Mutating a nanobody against an Amycolatopsis protein

A tryptophan on a beta strand, flanked by small side chains and arginines, was the landmark of the site studied here. It belonged to the target, a carboxypeptidase regulatory-like domain-containing protein from Amycolatopsis. All structures and binding effects below were computed and would need experimental confirmation.

Target sequence: MLFALEPTTPDAEILRMAGHREPAAAARGDEYTRSITFEGKNRTVVLTLTPSGEDTVRVDGWLAPPGALTVELRTGRGPLSTTSDERGRFAFDQVERGPVQLVVRDNGTTLTPSIVV

Starting nanobody: QVQLQQSGGGLVQAGGSLRLSCAASGRTDSIFFMGWFRQAPGKEREFVGGILWQPSIATYADSVRGRFTISRDDAKATVYLQMNSLKPEDTAVYYCATGSGRLPGFEASEYDIWGQGTQVTVSS

Folding the sequences together gives this model.
């Protein structure tokens, strides 16, 4: 979706899922950490989803290029916000299972597609 | 199981270049991120750089950015560390490493599989 196609306003970059990896133990029905990589022209994001309760997960992330950027996670219970560190790492604790979307705010906006956690 | 075999290294004058290799064998399909670390005498292992396996995206410590380049040869499961514009403070034993984590790691404690180490000495 193109909300701001003005010459002076940066457009949102929509990343594509470049990879989704589950550990071998997940193939046996055990609940384990999943890793999802999103890629675009100017940014790559890695999300790692780790079970933290029956109905929650921990979301760890990495941004490339790195930098201290505002990162939002849109969830069924509303948005969560944090800031990545200088190496590009960030985390969200106790995220409710369900659809989520990551938003990275730099001079513009970068979005992942929605994924289910 | 993954095993890492390093090669390259040696003695070089300041301003020179070296290329290190880290060949992975065994269950190489389990590799997510390969890190390079170095350890100077009397110091702890410090992160130099690393590469995400797929897509191939490299990241670097500030001290080496612009001078070192990390690349990967998919067919050989081998990672290279190209070191240019070498300085005496780059003198160290260099290690490649990987682990079970599913994010790039920047601390040696996040890695459990290590290469044997390769000495790099930069003179004058």
């Amino acid at each position: 979706m193109l909300f701001a196609l003005e010459p002076t306003t940066p457009d949102a970059e929509i990343l594509r899922m470049a990879g989704h990896r589950e550990p071998a133990a997940a193939a046996r029905g055990d609940e384990y950490t999943r890793s999802i990589t999103f890629e675009g022209k100017n940014r790559t994001v890695v999300l790692t989803l780790t079970p933290s309760g029956e109905d929650t997960v921990r979301v760890d992330g990495w941004l490339a290029p790195p930098g201290a950027l505002t990162v939002e996670l849109r969830t069924g219970r509303g948005p969560l916000s944090t800031t990545s560190d200088e190496r590009g790492r960030f985390a969200f604790d106790q995220v409710e299972r369900g659809p989520v979307q990551l938003v990275v705010r730099d001079n513009g906006t970068t979005l992942t597609p929605s994924i289910v956690v | 199981q993954v095993q890492l075999q390093q090669s390259g290294g040696g003695l070089v004058q300041a301003g020179g270049s070296l290329r290190l290799s880290c060949a992975a064998s065994g269950r190489t399909d389990s590799i997510f991120f390969m890190g390079w670390f170095r350890q100077a005498p009397g110091k702890e292992r410090e992160f130099v750089g690393g590469i995400l396996w797929q897509p191939s995206i490299a990241t670097y410590a500030d001290s080496v950015r612009g001078r070192f380049t990390i690349s990967r040869d998919d067919a050989k499961a081998t990672v290279y560390l190209q070191m240019n514009s070498l300085k005496p403070e780059d003198t160290a034993v260099y290690y490649c490493a990987t682990g079970s984590g599913r994010l790039p790691g920047f601390e040696a404690s996040e890695y459990d599989i290590w290469g044997q180490g390769t000495q790099v000495t930069v003179s004058s």

In the starting model, the binder's CDR1 loop met target R21, its CDR2 lay against target T37, E39, V46 and the tryptophan, W62, and its CDR3 stretched from target S35 to R87 and R89. Each step made one mutation in the template, meaning the best design so far, and was judged against it.

The first step was F106L in CDR3, and in its presence predicted binding appeared greatly diminished. The phenylalanine had rested against target W62, R87 and R89, whereas the leucine variant could not be placed reliably. An aromatic ring offers a flat face to tryptophan and arginine, which a branched leucine probably could not imitate. The template stayed unchanged.

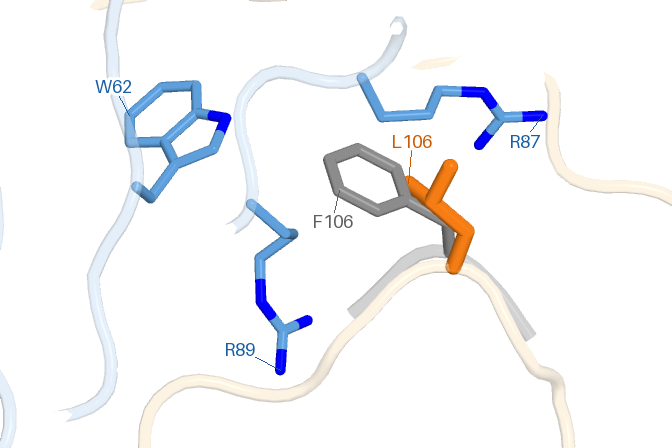
F106L laid onto the template's pose, with the old side chain gray, the new one orange, and target W62, R87 and R89 blue. In every panel, a dashed line is a polar contact in that particular model; the text counts only contacts that most of the models share.

Once P55K was made in CDR2, the binder was predicted to grip more loosely than the template. Proline had touched target T37 and E39. Lysine kept E39 and reached target A18, but left T37 and formed no salt bridge. A flexible chain had replaced a rigid ring, apparently for too little return, and it was dropped.

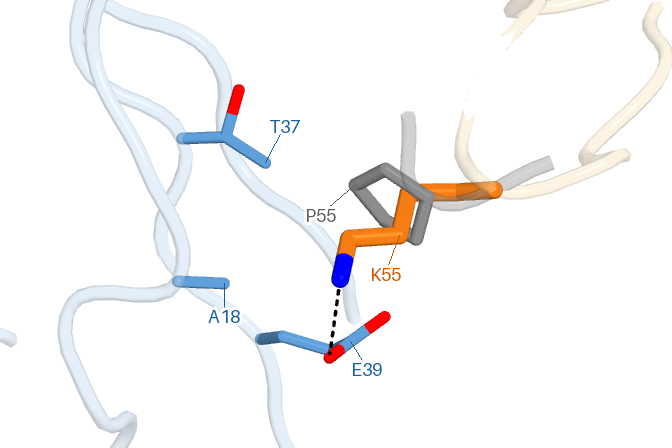
P55K with target A18, T37 and E39.

According to the model, P55I likely diminished binding too. Isoleucine made the opposite trade, keeping target T37 and losing E39 while also reaching A18. A larger hydrophobic side chain seemed no substitute for the fit or backbone restraint of proline, which stayed.

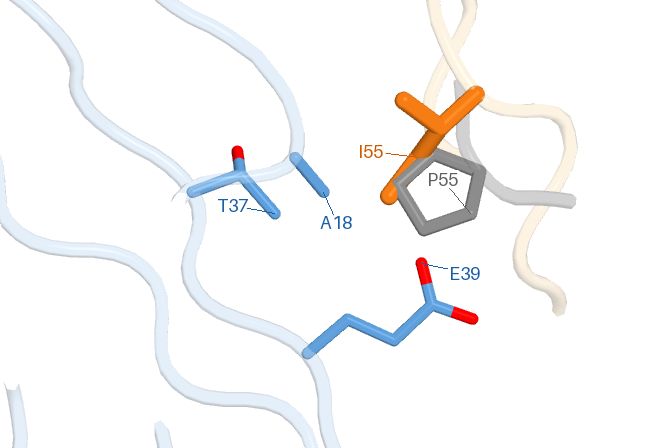
P55I with target A18, T37 and E39.

With P104Y in CDR3, the modelled binder appeared to bind far less tightly. Proline had lain against target W62 while its backbone hydrogen-bonded to target R89; with tyrosine, no dependable arrangement emerged. Proline rings stack well on tryptophan and also restrict a loop's shape, so both roles may have been lost. Proline was retained.

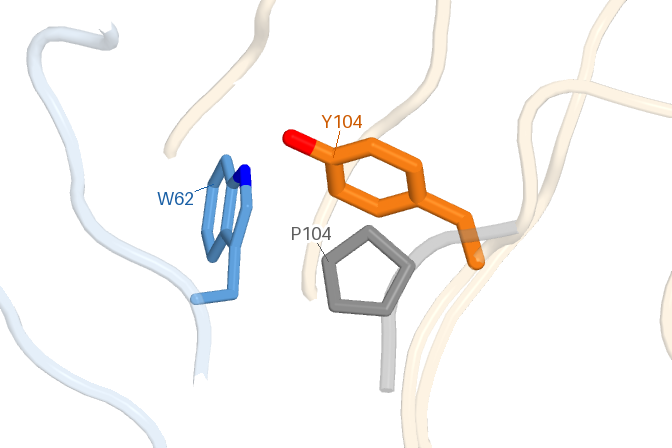
P104Y laid onto the template's pose, beside target W62.

With I31L applied in CDR1, binding was expected to stay about the same. Both residues hydrogen-bonded to target R21 through their backbone, which plausibly explained why exchanging similar side chains mattered little. The template kept isoleucine.

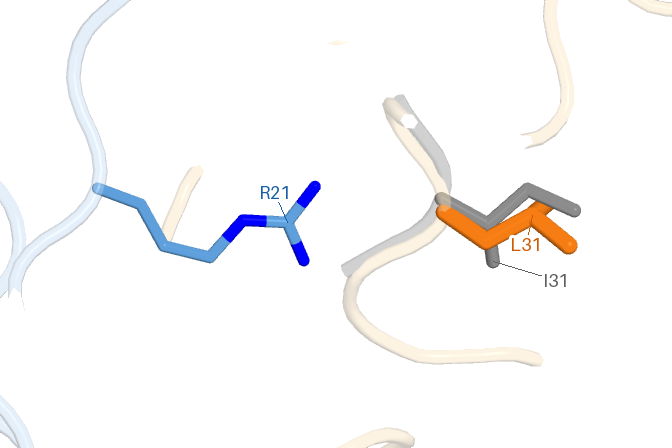
I31L with target R21.

For L103Y in CDR3, the predicted change in binding was a large decrease. Leucine had nestled among target V46, T48, D60, G61 and R89, where the glycine's lack of a side chain presumably left a hollow. The tyrosine variant had no trustworthy placement, suggesting that a long, rigid ring did not fit, and it was discarded.

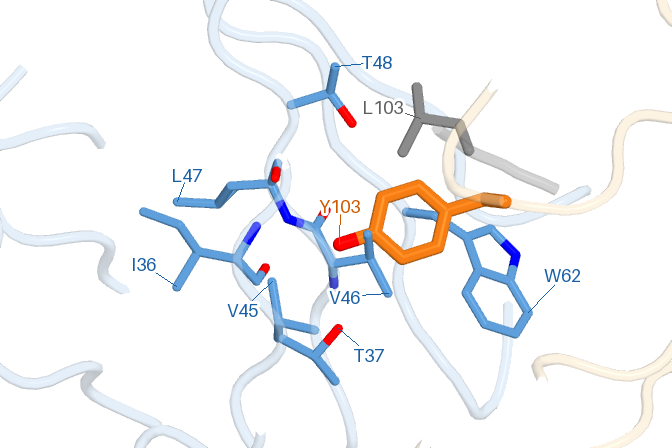
L103Y laid onto the template's pose, with target residues including T37, V46, T48 and W62.

In the presence of L52Y in CDR2, computed binding appeared essentially unaffected. Tyrosine touched target V46 and W62, as leucine had. Binder I57 gained target W62 and A64, and binder R102 exchanged a hydrogen bond to target T48 for one to the T33 backbone. Meanwhile binder F32 lost target V46, and binder F106 lost target W62. Gains and losses may have cancelled, and leucine stayed.

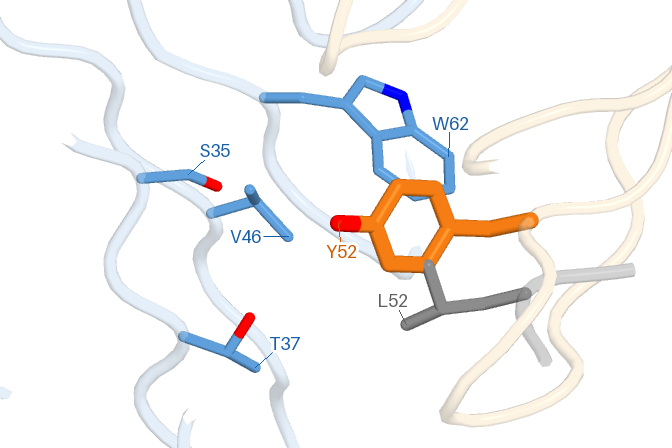
L52Y with target S35, T37, V46 and W62.

Once P55R was made, the predicted grip was about as tight as the template's. Arginine gave up proline's contact with target T37, but formed a salt bridge with E39 and a hydrogen bond to the A18 backbone. The backbone of binder R102 also bonded to target S35. These polar links, absent with lysine and isoleucine, perhaps just repaid the loss of proline. The mutation was not adopted.

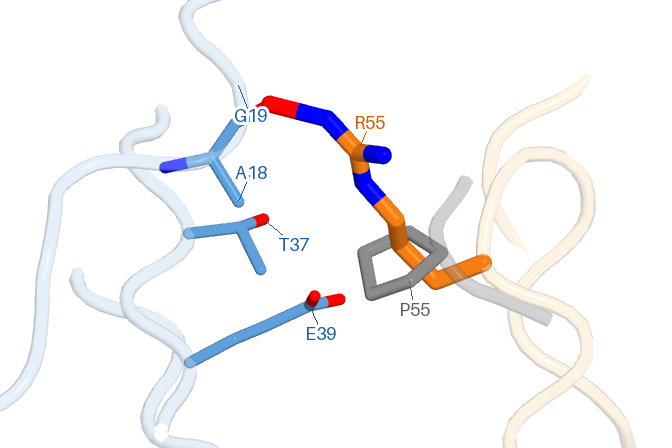
P55R with target A18, G19, T37 and E39.

The model indicated that L103F likely diminished binding severely. Leucine's seat between target V46, T48, D60, G61 and R89 again gave way to an uncertain complex. Since phenylalanine lacks tyrosine's hydroxyl, the bulk or shape of the ring was the likelier problem in both cases. Leucine remained.

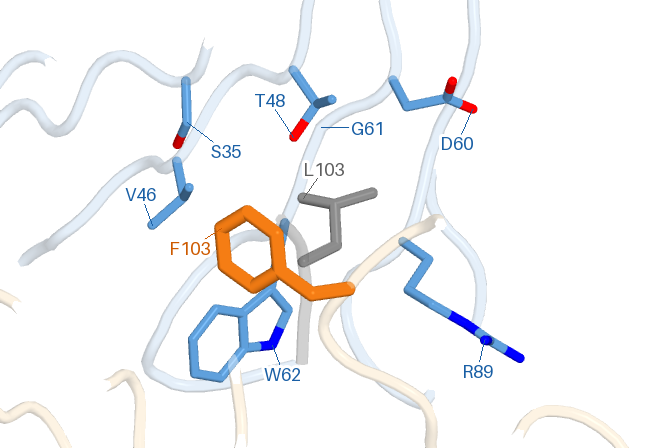
L103F with target residues including V46, T48, D60, G61 and R89.

With S109D in CDR3, the binder appeared in the model to bind about as tightly. Neither serine nor aspartate made lasting contact with the target. Although the site carried several arginines, a negative charge without a partner seemed to add nothing, and serine was kept.

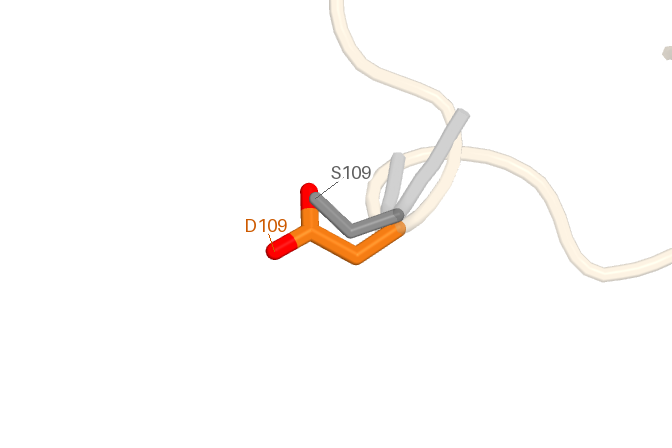
S109D, with no target residue near enough to be drawn.

With F106W applied, predicted binding was reduced. Tryptophan preserved the contacts with target R87 and R89 but lost W62. Binder I57 picked up target W62, while binder F32 left target V46 and binder R102 lost its links to target S35 and T48. The larger ring may have unsettled the wider interface, and it was not carried forward.

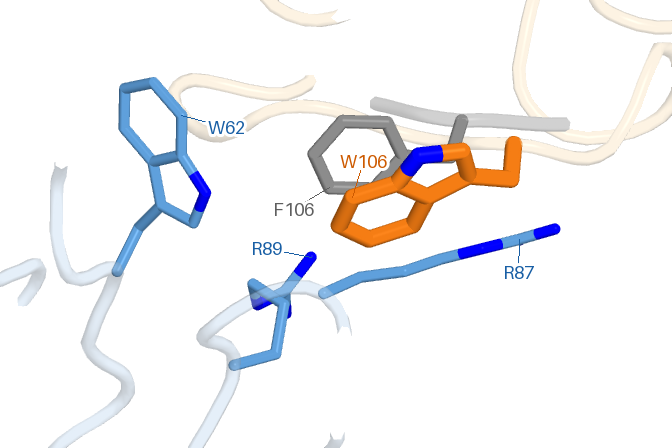
F106W with target W62, R87 and R89.

The computed effect of F106M was a steep fall in binding. Where phenylalanine had met target W62, R87 and R89, methionine left the binder without a well-defined position. As with leucine, hydrophobicity without a ring seemed insufficient, so the template stood.

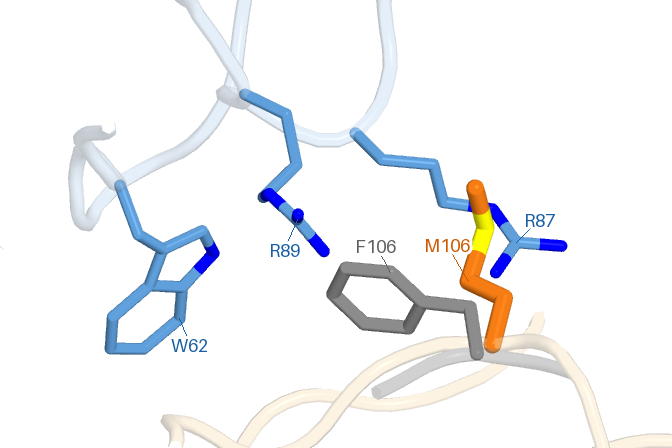
F106M laid onto the template's pose, with target W62, R87 and R89.

In the presence of L52W, modelled binding appeared much diminished. Leucine had leaned on target V46 and W62, but the tryptophan variant yielded no credible complex and was set aside. Since tyrosine had been tolerated, the space probably accepted a single ring but not a fused pair.

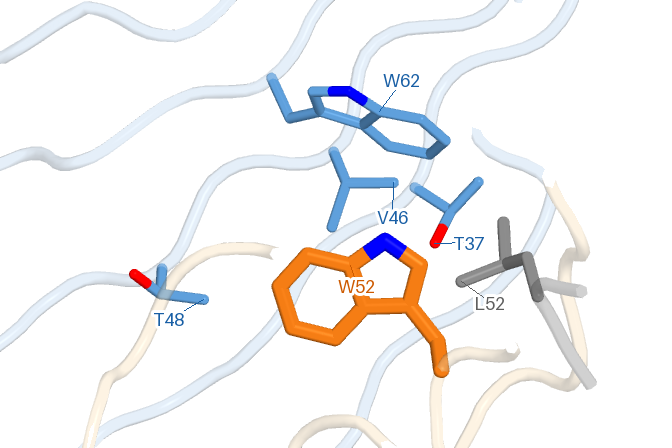
L52W with target T37, V46, T48 and W62.

Once F32K was made in CDR1, the binder was expected to hold the target more loosely. Phenylalanine had touched target R21 and V46, whereas lysine found no stable partner. Binder R102 also lost its backbone bond to target T48, although binder I57 gained target A64. Replacing a ring with a positive charge near an arginine was plausibly unfavorable, and the mutation was dropped.

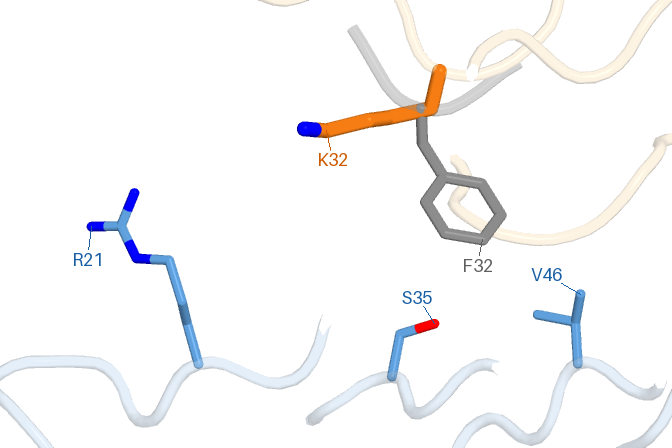
F32K with target R21, S35 and V46.

By the model's account, F106Y likely weakened binding. Tyrosine hydrogen-bonded to target W62 instead of resting against it, and kept R87 but lost R89. The binder shifted on the target, and its F32 left target V46. Accommodating the hydroxyl may have cost more than the new bond returned, so phenylalanine stayed.

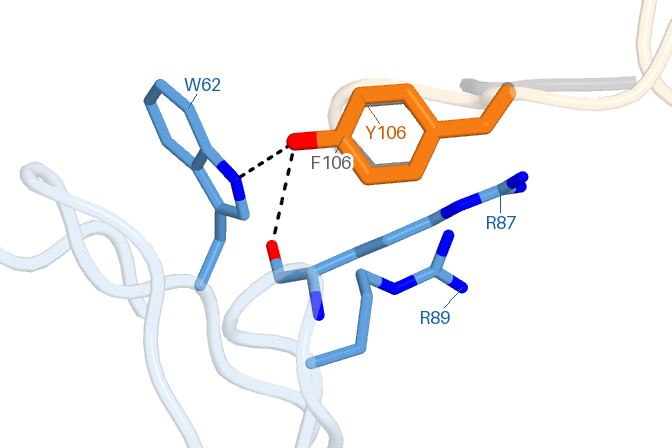
F106Y with target W62, R87 and R89.

With F32Y, the binder was predicted to bind more tightly, and this variant became the template. The ring stayed against target R21 but left V46. Binder I57 gained target W62, and binder R102 traded its bond to target T48 for contact with T33 and a hydrogen bond to that residue's backbone. Binder F106 lost target W62, and binder E110 lost its salt bridge to target R89. Tyrosine's ring generally pairs well with arginine, but these mixed changes did not clearly explain the gain.

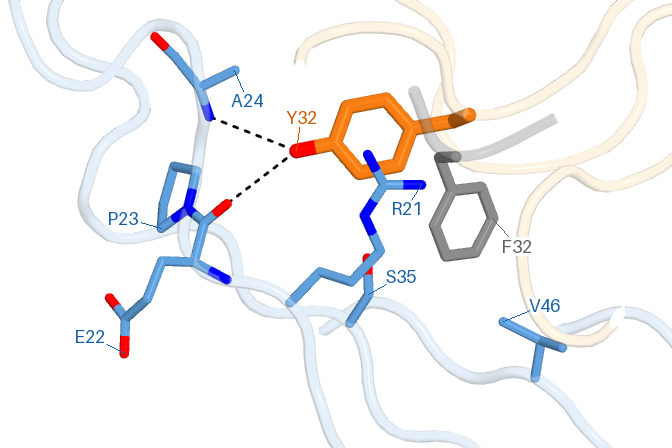
F32Y with target R21, E22, P23, A24, S35 and V46.

With R102Q applied in CDR3 of the new template, computed binding was enhanced. Arginine had touched target P23, T33 and T48 and bonded to the T33 backbone. Glutamine let go of P23 and T48, kept the T33 interactions, and settled against target S35, hydrogen-bonding to its backbone and side chain. A neutral amide, able to donate and accept hydrogen bonds, probably suited this polar stretch better. R102Q joined F32Y in the template.

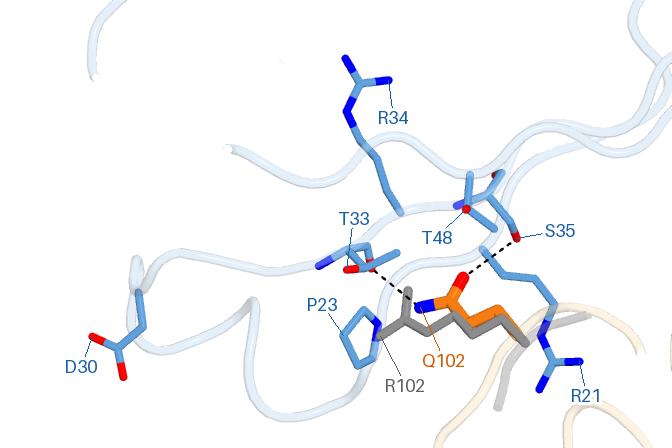
R102Q with target residues including P23, T33, R34, S35 and T48.

For G105A in CDR3, the predicted change in binding was an increase, and the mutation was kept. Neither glycine nor alanine consistently touched the target, so contacts did not explain the result. Alanine allows fewer backbone conformations and may have steadied the loop between binder P104 and F106.

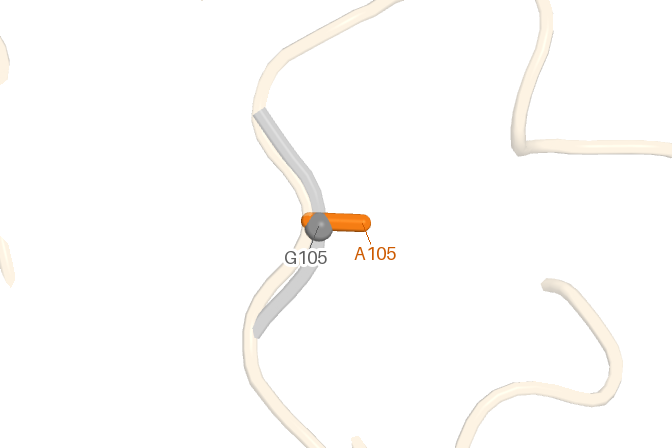
G105A, with no target residue near enough to be drawn.

The best design overall combined F32Y, R102Q and G105A. It was predicted to bind far better than the starting nanobody, and its interface was modelled with confidence.

Final sequence: QVQLQQSGGGLVQAGGSLRLSCAASGRTDSIYFMGWFRQAPGKEREFVGGILWQPSIATYADSVRGRFTISRDDAKATVYLQMNSLKPEDTAVYYCATGSGQLPAFEASEYDIWGQGTQVTVSS

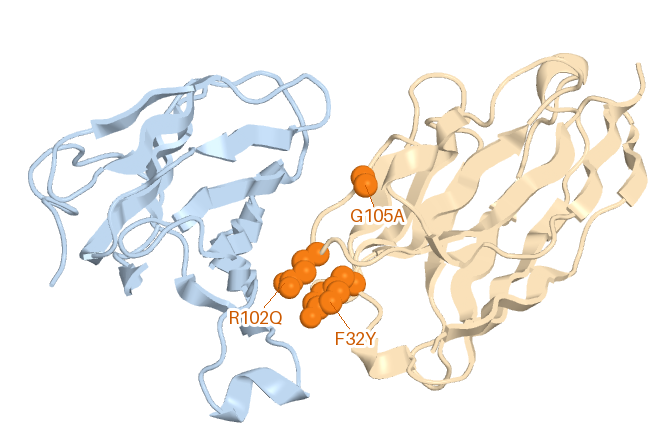
The whole final complex, with the target pale blue, the binder pale orange and the mutated side chains as orange spheres.

Taken together, the predictions favored a closely fitted CDR3 core: binder L103 among target V46, T48, D60, G61 and R89, binder P104 against target W62, and a plain phenyl ring at binder position 106, although that ring ended up touching only target R87. Around this core they preferred glutamine at binder position 102, bonding to target T33 and S35, and alanine over glycine at 105. In CDR1 they favored tyrosine at 32 against target R21, which the backbones of binder D29 and I31 also held. In CDR2, binder L52, I57 and T59 gathered around target W62, while proline at binder position 55 was matched only by a salt-bridging arginine among the replacements tried.

The binder changes that the predictions disfavored most were aromatic rings at 103, tyrosine at 104, tryptophan at 52, and leucine or methionine at 106. Less damaging, but still best avoided, were tryptophan or tyrosine at 106, lysine at 32, and lysine or isoleucine at 55.